# A minibinder interface with a phosphopantetheine-binding protein

The target is a phosphopantetheine-binding protein from Micromonosporaceae.

Target sequence: MIIESPVDTPSVPWHPRYEQVLREHLPDAAATLRGSDSLFDLGLDSFDMVELLVALEAAFGVIFPDETLTADTFATVGSLWAALAELLPTPPDGLADNSPPRADDRSGGR

Starting binder sequence: MKKRRRKRRKKRLEKIIKNRKRLRKYLKRYEAILSNFGDDLPPDEVEELKEFIEELKEAAAKL

A model of the two together, with the target as the first chain:
Amino acid sequence: MIIESPVDTPSVPWHPRYEQVLREHLPDAAATLRGSDSLFDLGLDSFDMVELLVALEAAFGVIFPDETLTADTFATVGSLWAALAELLPTPPDGLADNSPPRADDRSGGR
Amino acid sequence: MKKRRRKRRKKRLEKIIKNRKRLRKYLKRYEAILSNFGDDLPPDEVEELKEFIEELKEAAAKL
Repeated sequence: MIIESPVDTPSVPWHPRYEQVLREHLPDAAATLRGSDSLFDLGLDSFDMVELLVALEAAFGVIFPDETLTADTFATVGSLWAALAELLPTPPDGLADNSPPRADDRSGGR
Repeated sequence: MKKRRRKRRKKRLEKIIKNRKRLRKYLKRYEAILSNFGDDLPPDEVEELKEFIEELKEAAAKL
């Protein structure tokens, strides 16, 4: 009889919206995502990486610095979240008012 | 297979180049990815990425 770790699955460290956006770009992802899951093993390719970045920036109102666009950042679900989390405001100064996207509003003119 | 990927690539390109702000954003992102971890990508994917970046650069030069 193997008596193993008393800890079940830890709660995920990422915001639910991160997972929602991520799954839109990983249609073959398992029902449960783990921080150690490799993004490339889940089917992300280099073109999807850019689409995912842009979607995350829009969803969270942030901009990924160029130096964060590395193999370490995109290695796993958890590493990408960690890079995104560093761009988010620290708790709790930013209520729900982190401004919307910068560019021009997305209306049909742009 | 190959035909489907080229068709998707063309559609992706077309959406990007219609908007100057979008074109600049995507070009910077693709360039950064190639520069920062191109060595970690499969060689055929690197080749496709380089070609796509050149297409974006040509489109940007015309704007």

All structures and binding effects described here come from computational prediction, not from laboratory measurement.

## The surface around target E51 and V54

Step 1 makes the swaps Y26V + R29K in the starting binder, which serves as the first reference. Y26 lies against target V50, E51 and V54 and hydrogen-bonds to E51. R29 touches target V50 and F64, forms salt bridges with E57 and D66, and hydrogen-bonds to the F64 backbone.

The sequence containing both swaps is predicted to bind about as tightly as the reference, which stays in place. V26 only grazes the target, while K29 keeps target V50 and the bridge to E57. The contacts do not explain why these losses cost so little.

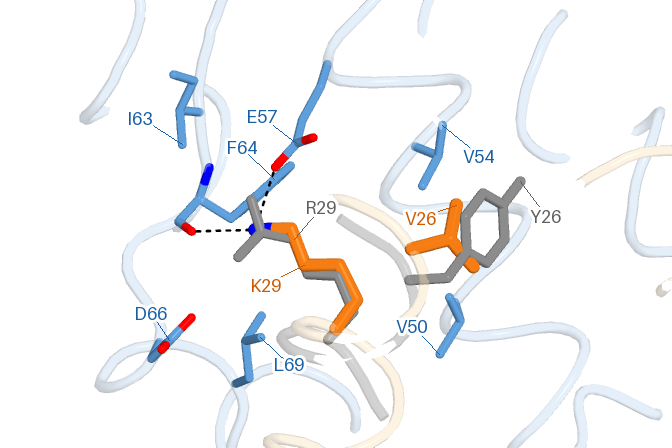
Y26V + R29K near target V50, V54, E57 and D66, with old side chains gray, new ones orange and target residues blue. Here and below, any dashes link polar atoms that lie close in one sampled model; the discussion ignores those that don't recur across predictions.

Step 2 is R12Q, in the binder's first helix. The arginine rests on target F47 and pairs with target E51.

The variant is predicted to bind about as strongly as the reference and is set aside. Q12 makes only glancing contact, but binder R8 gains a salt bridge to target D45, which may compensate.

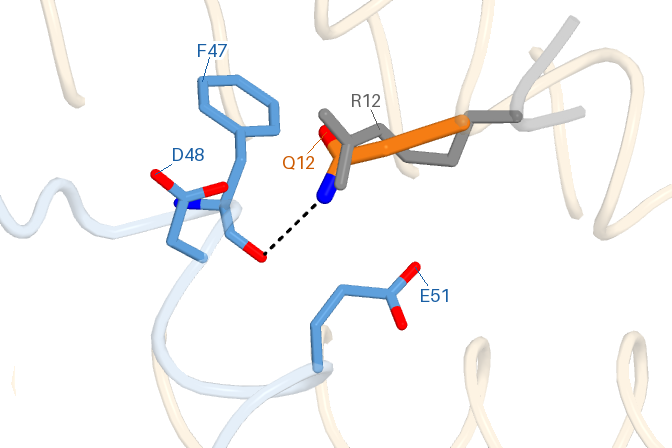
R12Q beside target F47, D48 and E51.

Step 3 is R12Y + I33L. It replaces the same arginine along with a second-helix isoleucine that just brushes target S46, M49, V50 and L69.

When the pair is introduced, predicted binding holds steady, and the reference is unchanged. Y12 lies on target F47 and E51 and hydrogen-bonds to D48, while L33 settles against target S46 and M49. The lost salt bridge and binder K25's lost contact with target V54 may offset these gains.

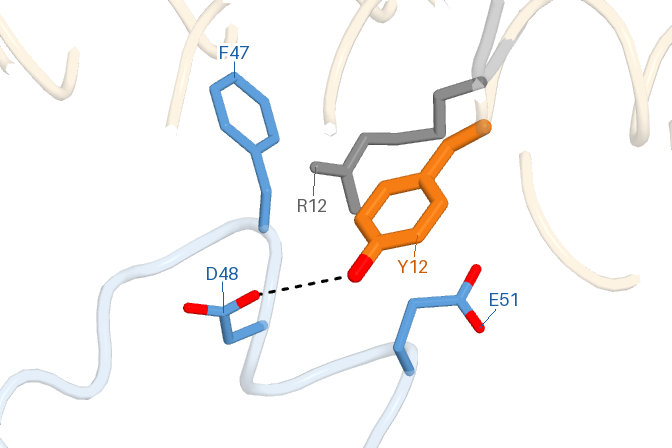
R12Y beside target F47, D48 and E51.

## The patch around target M49 and F74

Step 4 is I33F alone, again replacing the isoleucine that scarcely reaches the target.

Compared with the reference, I33F is predicted to enhance affinity, and the variant becomes the new reference. The ring packs against target S46, M49, V50 and F74, although binder Y26 and R29 lose touch with target V50. Phenylalanine probably fills a largely nonpolar space that isoleucine leaves partly empty.

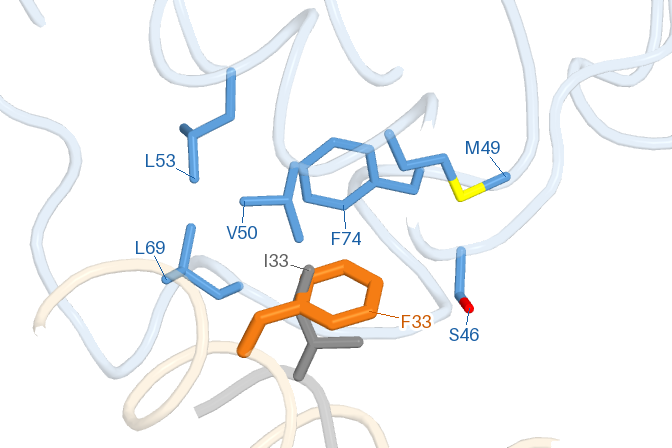
I33F among target S46, M49, V50, L69 and F74.

Step 5 is N36D + D40E. Binder N36 hydrogen-bonds to the backbone of target D66 and touches L69, and binder D40 rests on target A71.

The pair may make the binder less potent, according to the prediction, and is dropped. Both new residues keep their packing partners, but the backbone bond disappears, as does binder E45's hold on the target S46 side chain. Aspartate cannot donate a hydrogen bond as asparagine does, and it brings negative charge near target D66. That is a plausible cause, though neither swap is tested alone.

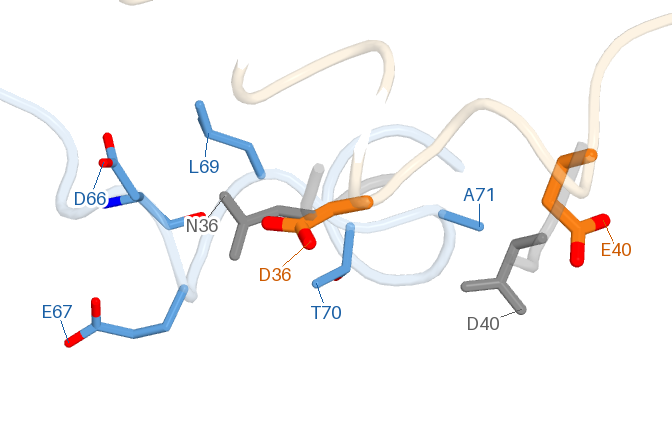
N36D + D40E beside target D66, L69, T70 and A71.

Step 6 is R9N + F37M. Binder R9 has no lasting contact, whereas F37 lies against target F40, M49, T70, A71 and F74.

With these swaps, the binder likely ranks above the reference in predicted binding, and both are carried forward. N9 now touches target F47, as does binder R5. M37 gives up target F40 and M49, adds L69 and keeps the rest. A flexible methionine may fit better beside the binder's new F33, but the gain could come from either swap.

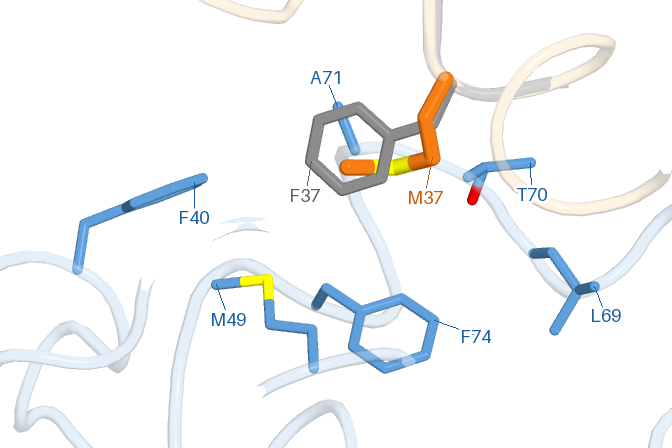
F37M among target F40, M49, L69, T70, A71 and F74.

## The ridge from target F47 to E57

Step 7 is L49M, in the binder's third helix, where the leucine packs against target F47.

The sequence containing L49M is expected to bind with much the same tightness and is not adopted. Methionine keeps target F47 and adds S46. As a nonpolar residue of similar size, it probably does the same job.

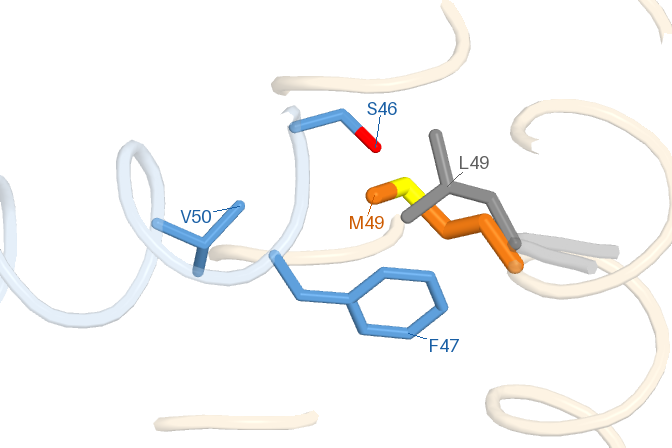
L49M beside target S46, F47 and V50.

Step 8 is K15R + K25Y. Binder K15 makes no persistent contact, and K25 lies on target V54.

The variant is predicted to bind more strongly and takes over as the reference. R15 forms a salt bridge with target E51, which binder Y26 lets go. Y25 keeps target V54 and adds a hydrogen bond to E57. Both swaps suit this surface, with arginine meeting an acid and tyrosine covering a nonpolar spot while reaching another acid, so their shares cannot be separated.

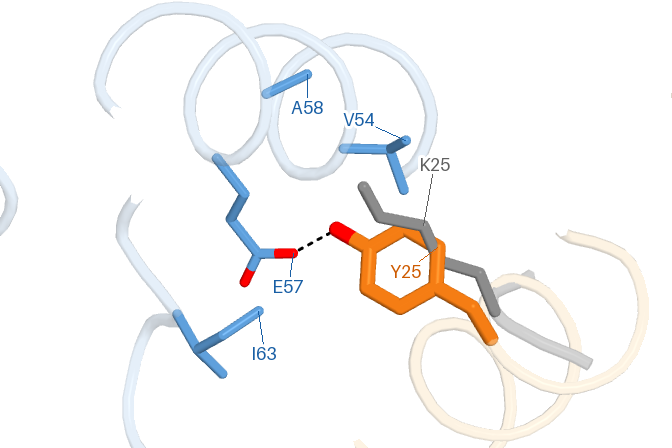
K25Y beside target V54, E57, A58 and I63.

Step 9 is R5M + L49M. In the current reference, binder R5 only skims target D45 and F47, and L49 rests on that phenylalanine.

When both swaps are introduced, modelled binding stays level, and neither is kept. M5 makes no steady contact, and the methionine at binder position 49 again touches target S46 and F47. Near target D45, binder R6 gains a salt bridge while binder E45 brings a like charge close, effects that may cancel.

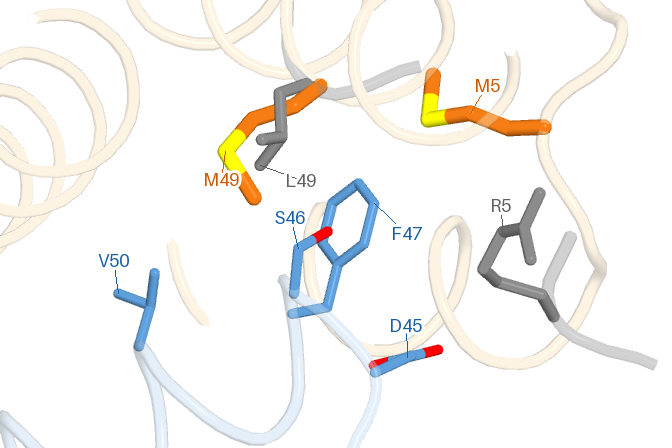
L49M + R5M near target D45, S46, F47 and V50.

Step 10 is R5M + Y30F, changing the same lightly engaged arginine and a binder tyrosine that packs on target F47 and V50.

The pair is predicted to preserve affinity, leaving the reference as it is. M5 again finds no partner, and F30 keeps both of the tyrosine's contacts, suggesting that the ring matters more than its hydroxyl.

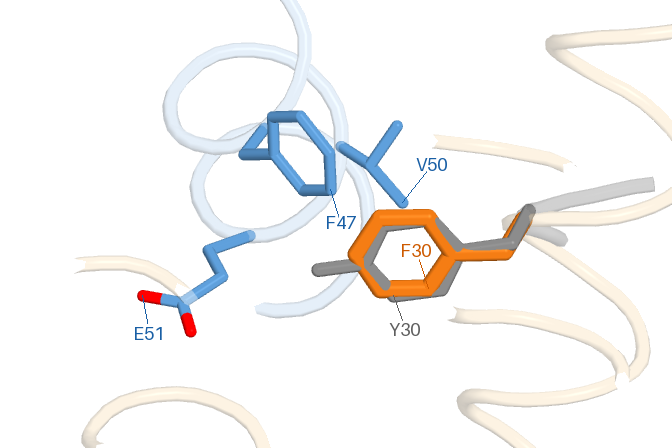
Y30F beside target F47, V50 and E51.

Step 11 is R12L + F33V. Binder R12 now touches target F47 and E51 and forms salt bridges with D48 and E51. F33 sits against target S46, M49, V50 and F74.

These swaps may render the binder far less potent, by the prediction, and are discarded. L12 retains the packing but loses the bridges, and V33 trades all of the ring's partners for target L69. Position 12 tolerated uncharged residues in an earlier reference, so the emptied space at 33 is the likelier cause, though the bridges may count too.

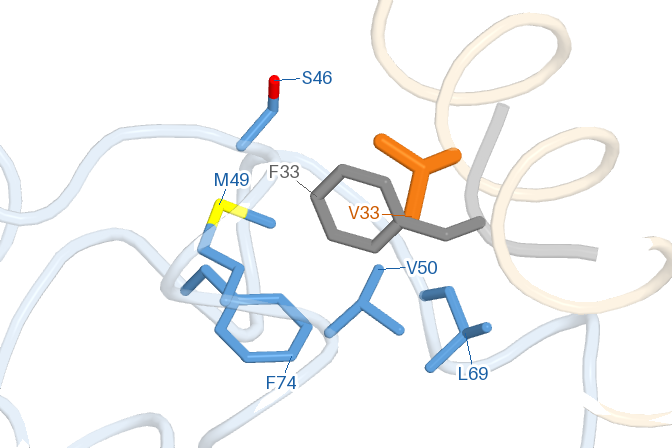
F33V among target S46, M49, V50, L69 and F74.

## Around target S46 and F47

Step 12 is E48K + L49F, changing two neighbouring binder residues that both lean on target F47.

With this pair, the binder likely ranks far below the reference in predicted binding, and the reference stands. Both new side chains still touch target F47, and F49 also reaches S46 and V50. However, binder F33 loses target S46, M37 loses F74, and binder E45 loses its bond to the S46 backbone. The larger ring may crowd its neighbours, and the charge reversal may also contribute.

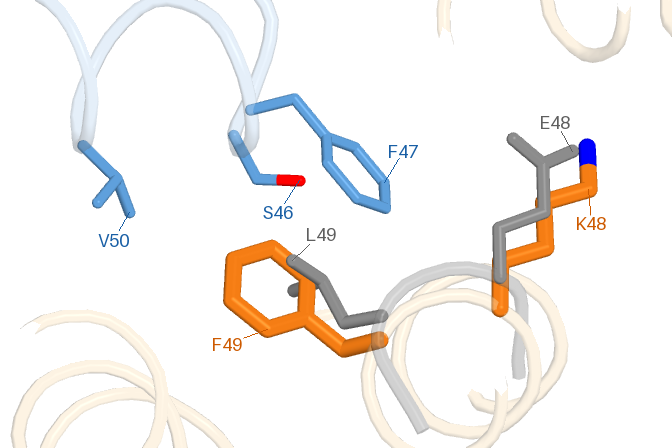
L49F + E48K beside target S46, F47 and V50.

Step 13 is L49A alone, shortening the binder leucine that lies on target F47.

The sequence containing L49A is predicted to bind far more loosely and is rejected. Alanine still touches target F47, but binder M37 loses target F74. Given that methionine is tolerated, the position probably needs nonpolar bulk, perhaps to brace the binder's helices as well as to cover the target.

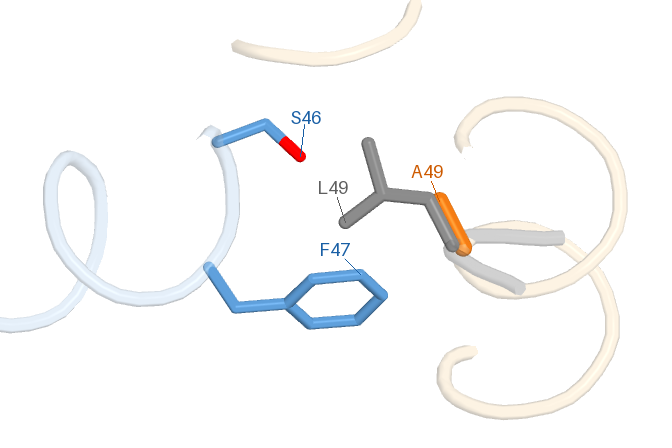
L49A beside target S46 and F47.

Step 14 is E48S, at the binder glutamate that packs against target F47.

This variant is computed to bind less strongly than the reference and is not kept. Serine still touches the ring, so the contacts offer no clear explanation. Glutamate may cover more of the ring or support the helix better.

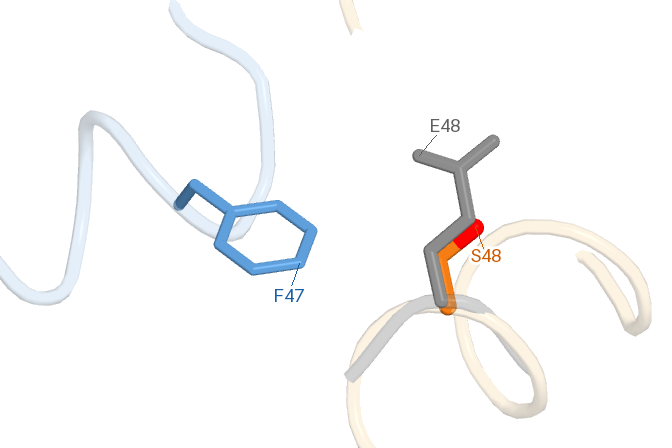
E48S beside target F47.

Step 15 is E45D + E48V. Binder E45 hydrogen-bonds to both the backbone and the side chain of target S46, and binder E48 lies on target F47.

When these swaps enter the reference, predicted binding declines, so they are dropped. V48 keeps its contact, but the new aspartate hardly reaches target S46. Being one carbon shorter, it probably cannot make the same bonds, though the change at 48 may share the cost.

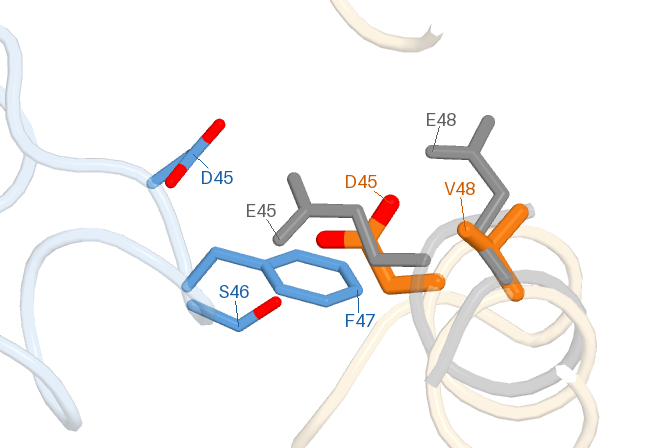
E45D + E48V beside target D45, S46 and F47.

Step 16 is Y30F by itself, at the binder tyrosine lying on target F47 and V50.

Compared with the reference, Y30F is predicted to leave affinity about the same, and the tyrosine stays. F30 holds both contacts, although binder M37 slips from target F74. The hydroxyl again appears dispensable.

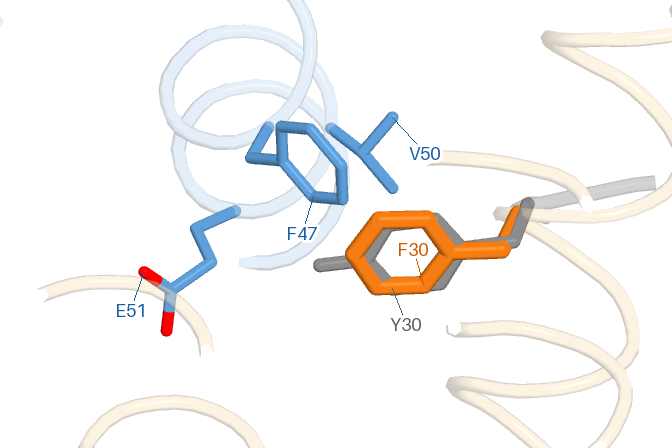
Y30F next to target F47, V50 and E51.

## Target L69, F47 and the binder's inner positions

Step 17 is A32W + L49E. Binder A32 sits against target D66, and L49 against target F47.

The pair may leave the binder far less potent, as modelled, and is not carried forward. W32 packs on target L69, T70 and F74 and bonds to the L69 backbone, but binder N36 loses its hold on target D66 and L69. E49 keeps target F47 and hydrogen-bonds to S46. Tryptophan may displace the asparagine, and the charge at 49 may be poorly accommodated; either could outweigh the new contacts.

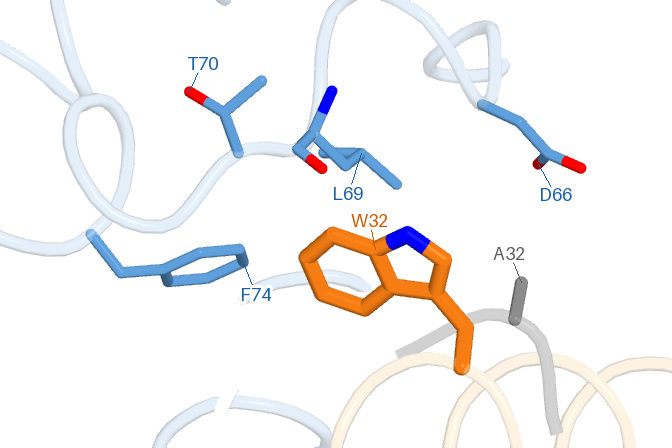
A32W beside target D66, L69, T70 and F74.

Step 18 is E48V + L49R, returning to the binder pair that rests on target F47.

With these swaps, the binder likely falls far below the reference in predicted binding, so the reference is retained. Both residues still touch target F47, and R49 hydrogen-bonds to S46. Elsewhere, binder M37, D40 and L41 lose target F74, A71 and S46, respectively. The result fits a preference for nonpolar residues at 49, although V48 may add to the loss.

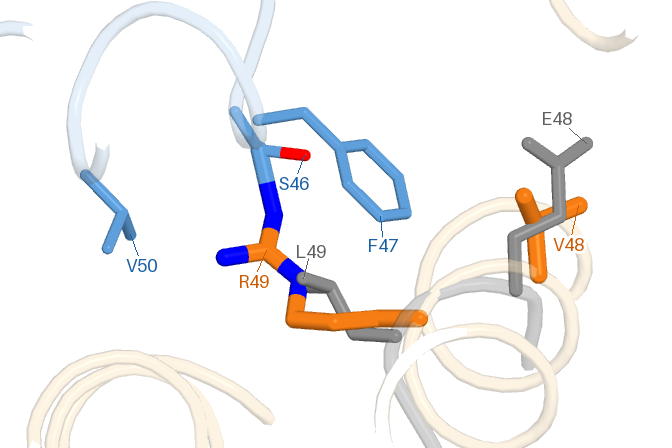
L49R + E48V beside target S46, F47 and V50.

Step 19 is I16N, at a first-helix isoleucine that has no steady contact with the target.

The sequence containing I16N is predicted to bind far more loosely and is discarded. N16 makes no steady contact either, and small gains elsewhere, including a bridge from binder R5 to target D45, do not explain the drop. The isoleucine may belong to the binder's own core, where a polar residue could unsettle the helices.

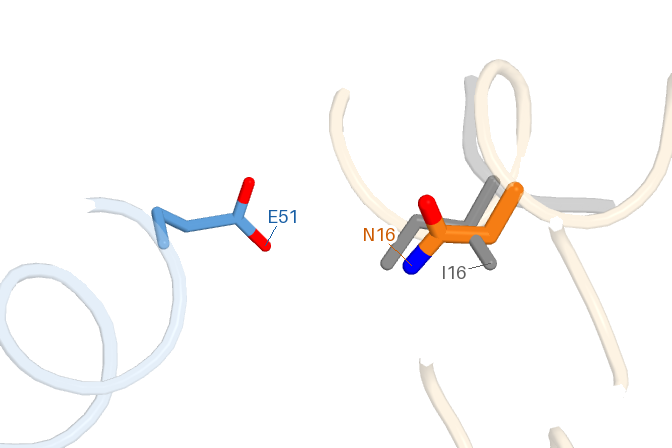
I16N near target E51.

## What the target asks of a binder

The best design is the reference set in step 8, carrying R9N + K15R + K25Y + I33F + F37M. It is predicted to bind far better than the starting design, with a confidently modelled interface.

Final binder sequence: MKKRRRKRNKKRLERIIKNRKRLRYYLKRYEAFLSNMGDDLPPDEVEELKEFIEELKEAAAKL

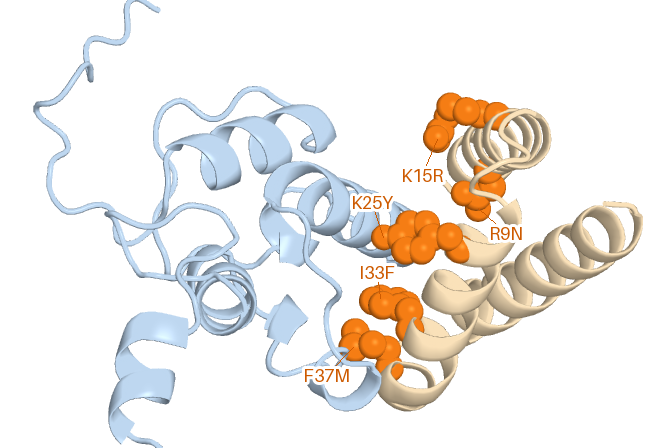
The final complex, with the target pale blue, the binder pale orange and side chains that differ from the start shown as orange spheres.

The predictions favor a nonpolar centre. Phenylalanine at binder position 33, against target M49, V50 and F74, is the only gain traced to a single swap, and methionine at 37 extends that patch. Around target F47, they favor leucine or methionine at binder position 49 and glutamate at 48, and accept either tyrosine or phenylalanine at 30.

At the edges, the favored design meets target D48, E51, E57 and D66 with arginines at 8, 12, 15 and 29 and tyrosine at 25, although positions 12 and 29 tolerated changes early on. It also keeps binder N36 bonded to the target D66 backbone and binder E45 bonded to target S46.

The predictions argue against alanine at binder position 49, serine at 48 and asparagine at 16, even though position 16 has no steady target contact. From paired swaps, and so less certainly, they also disfavor valine at 33, tryptophan at 32, aspartate at 36 or 45, and charged residues or phenylalanine at 49.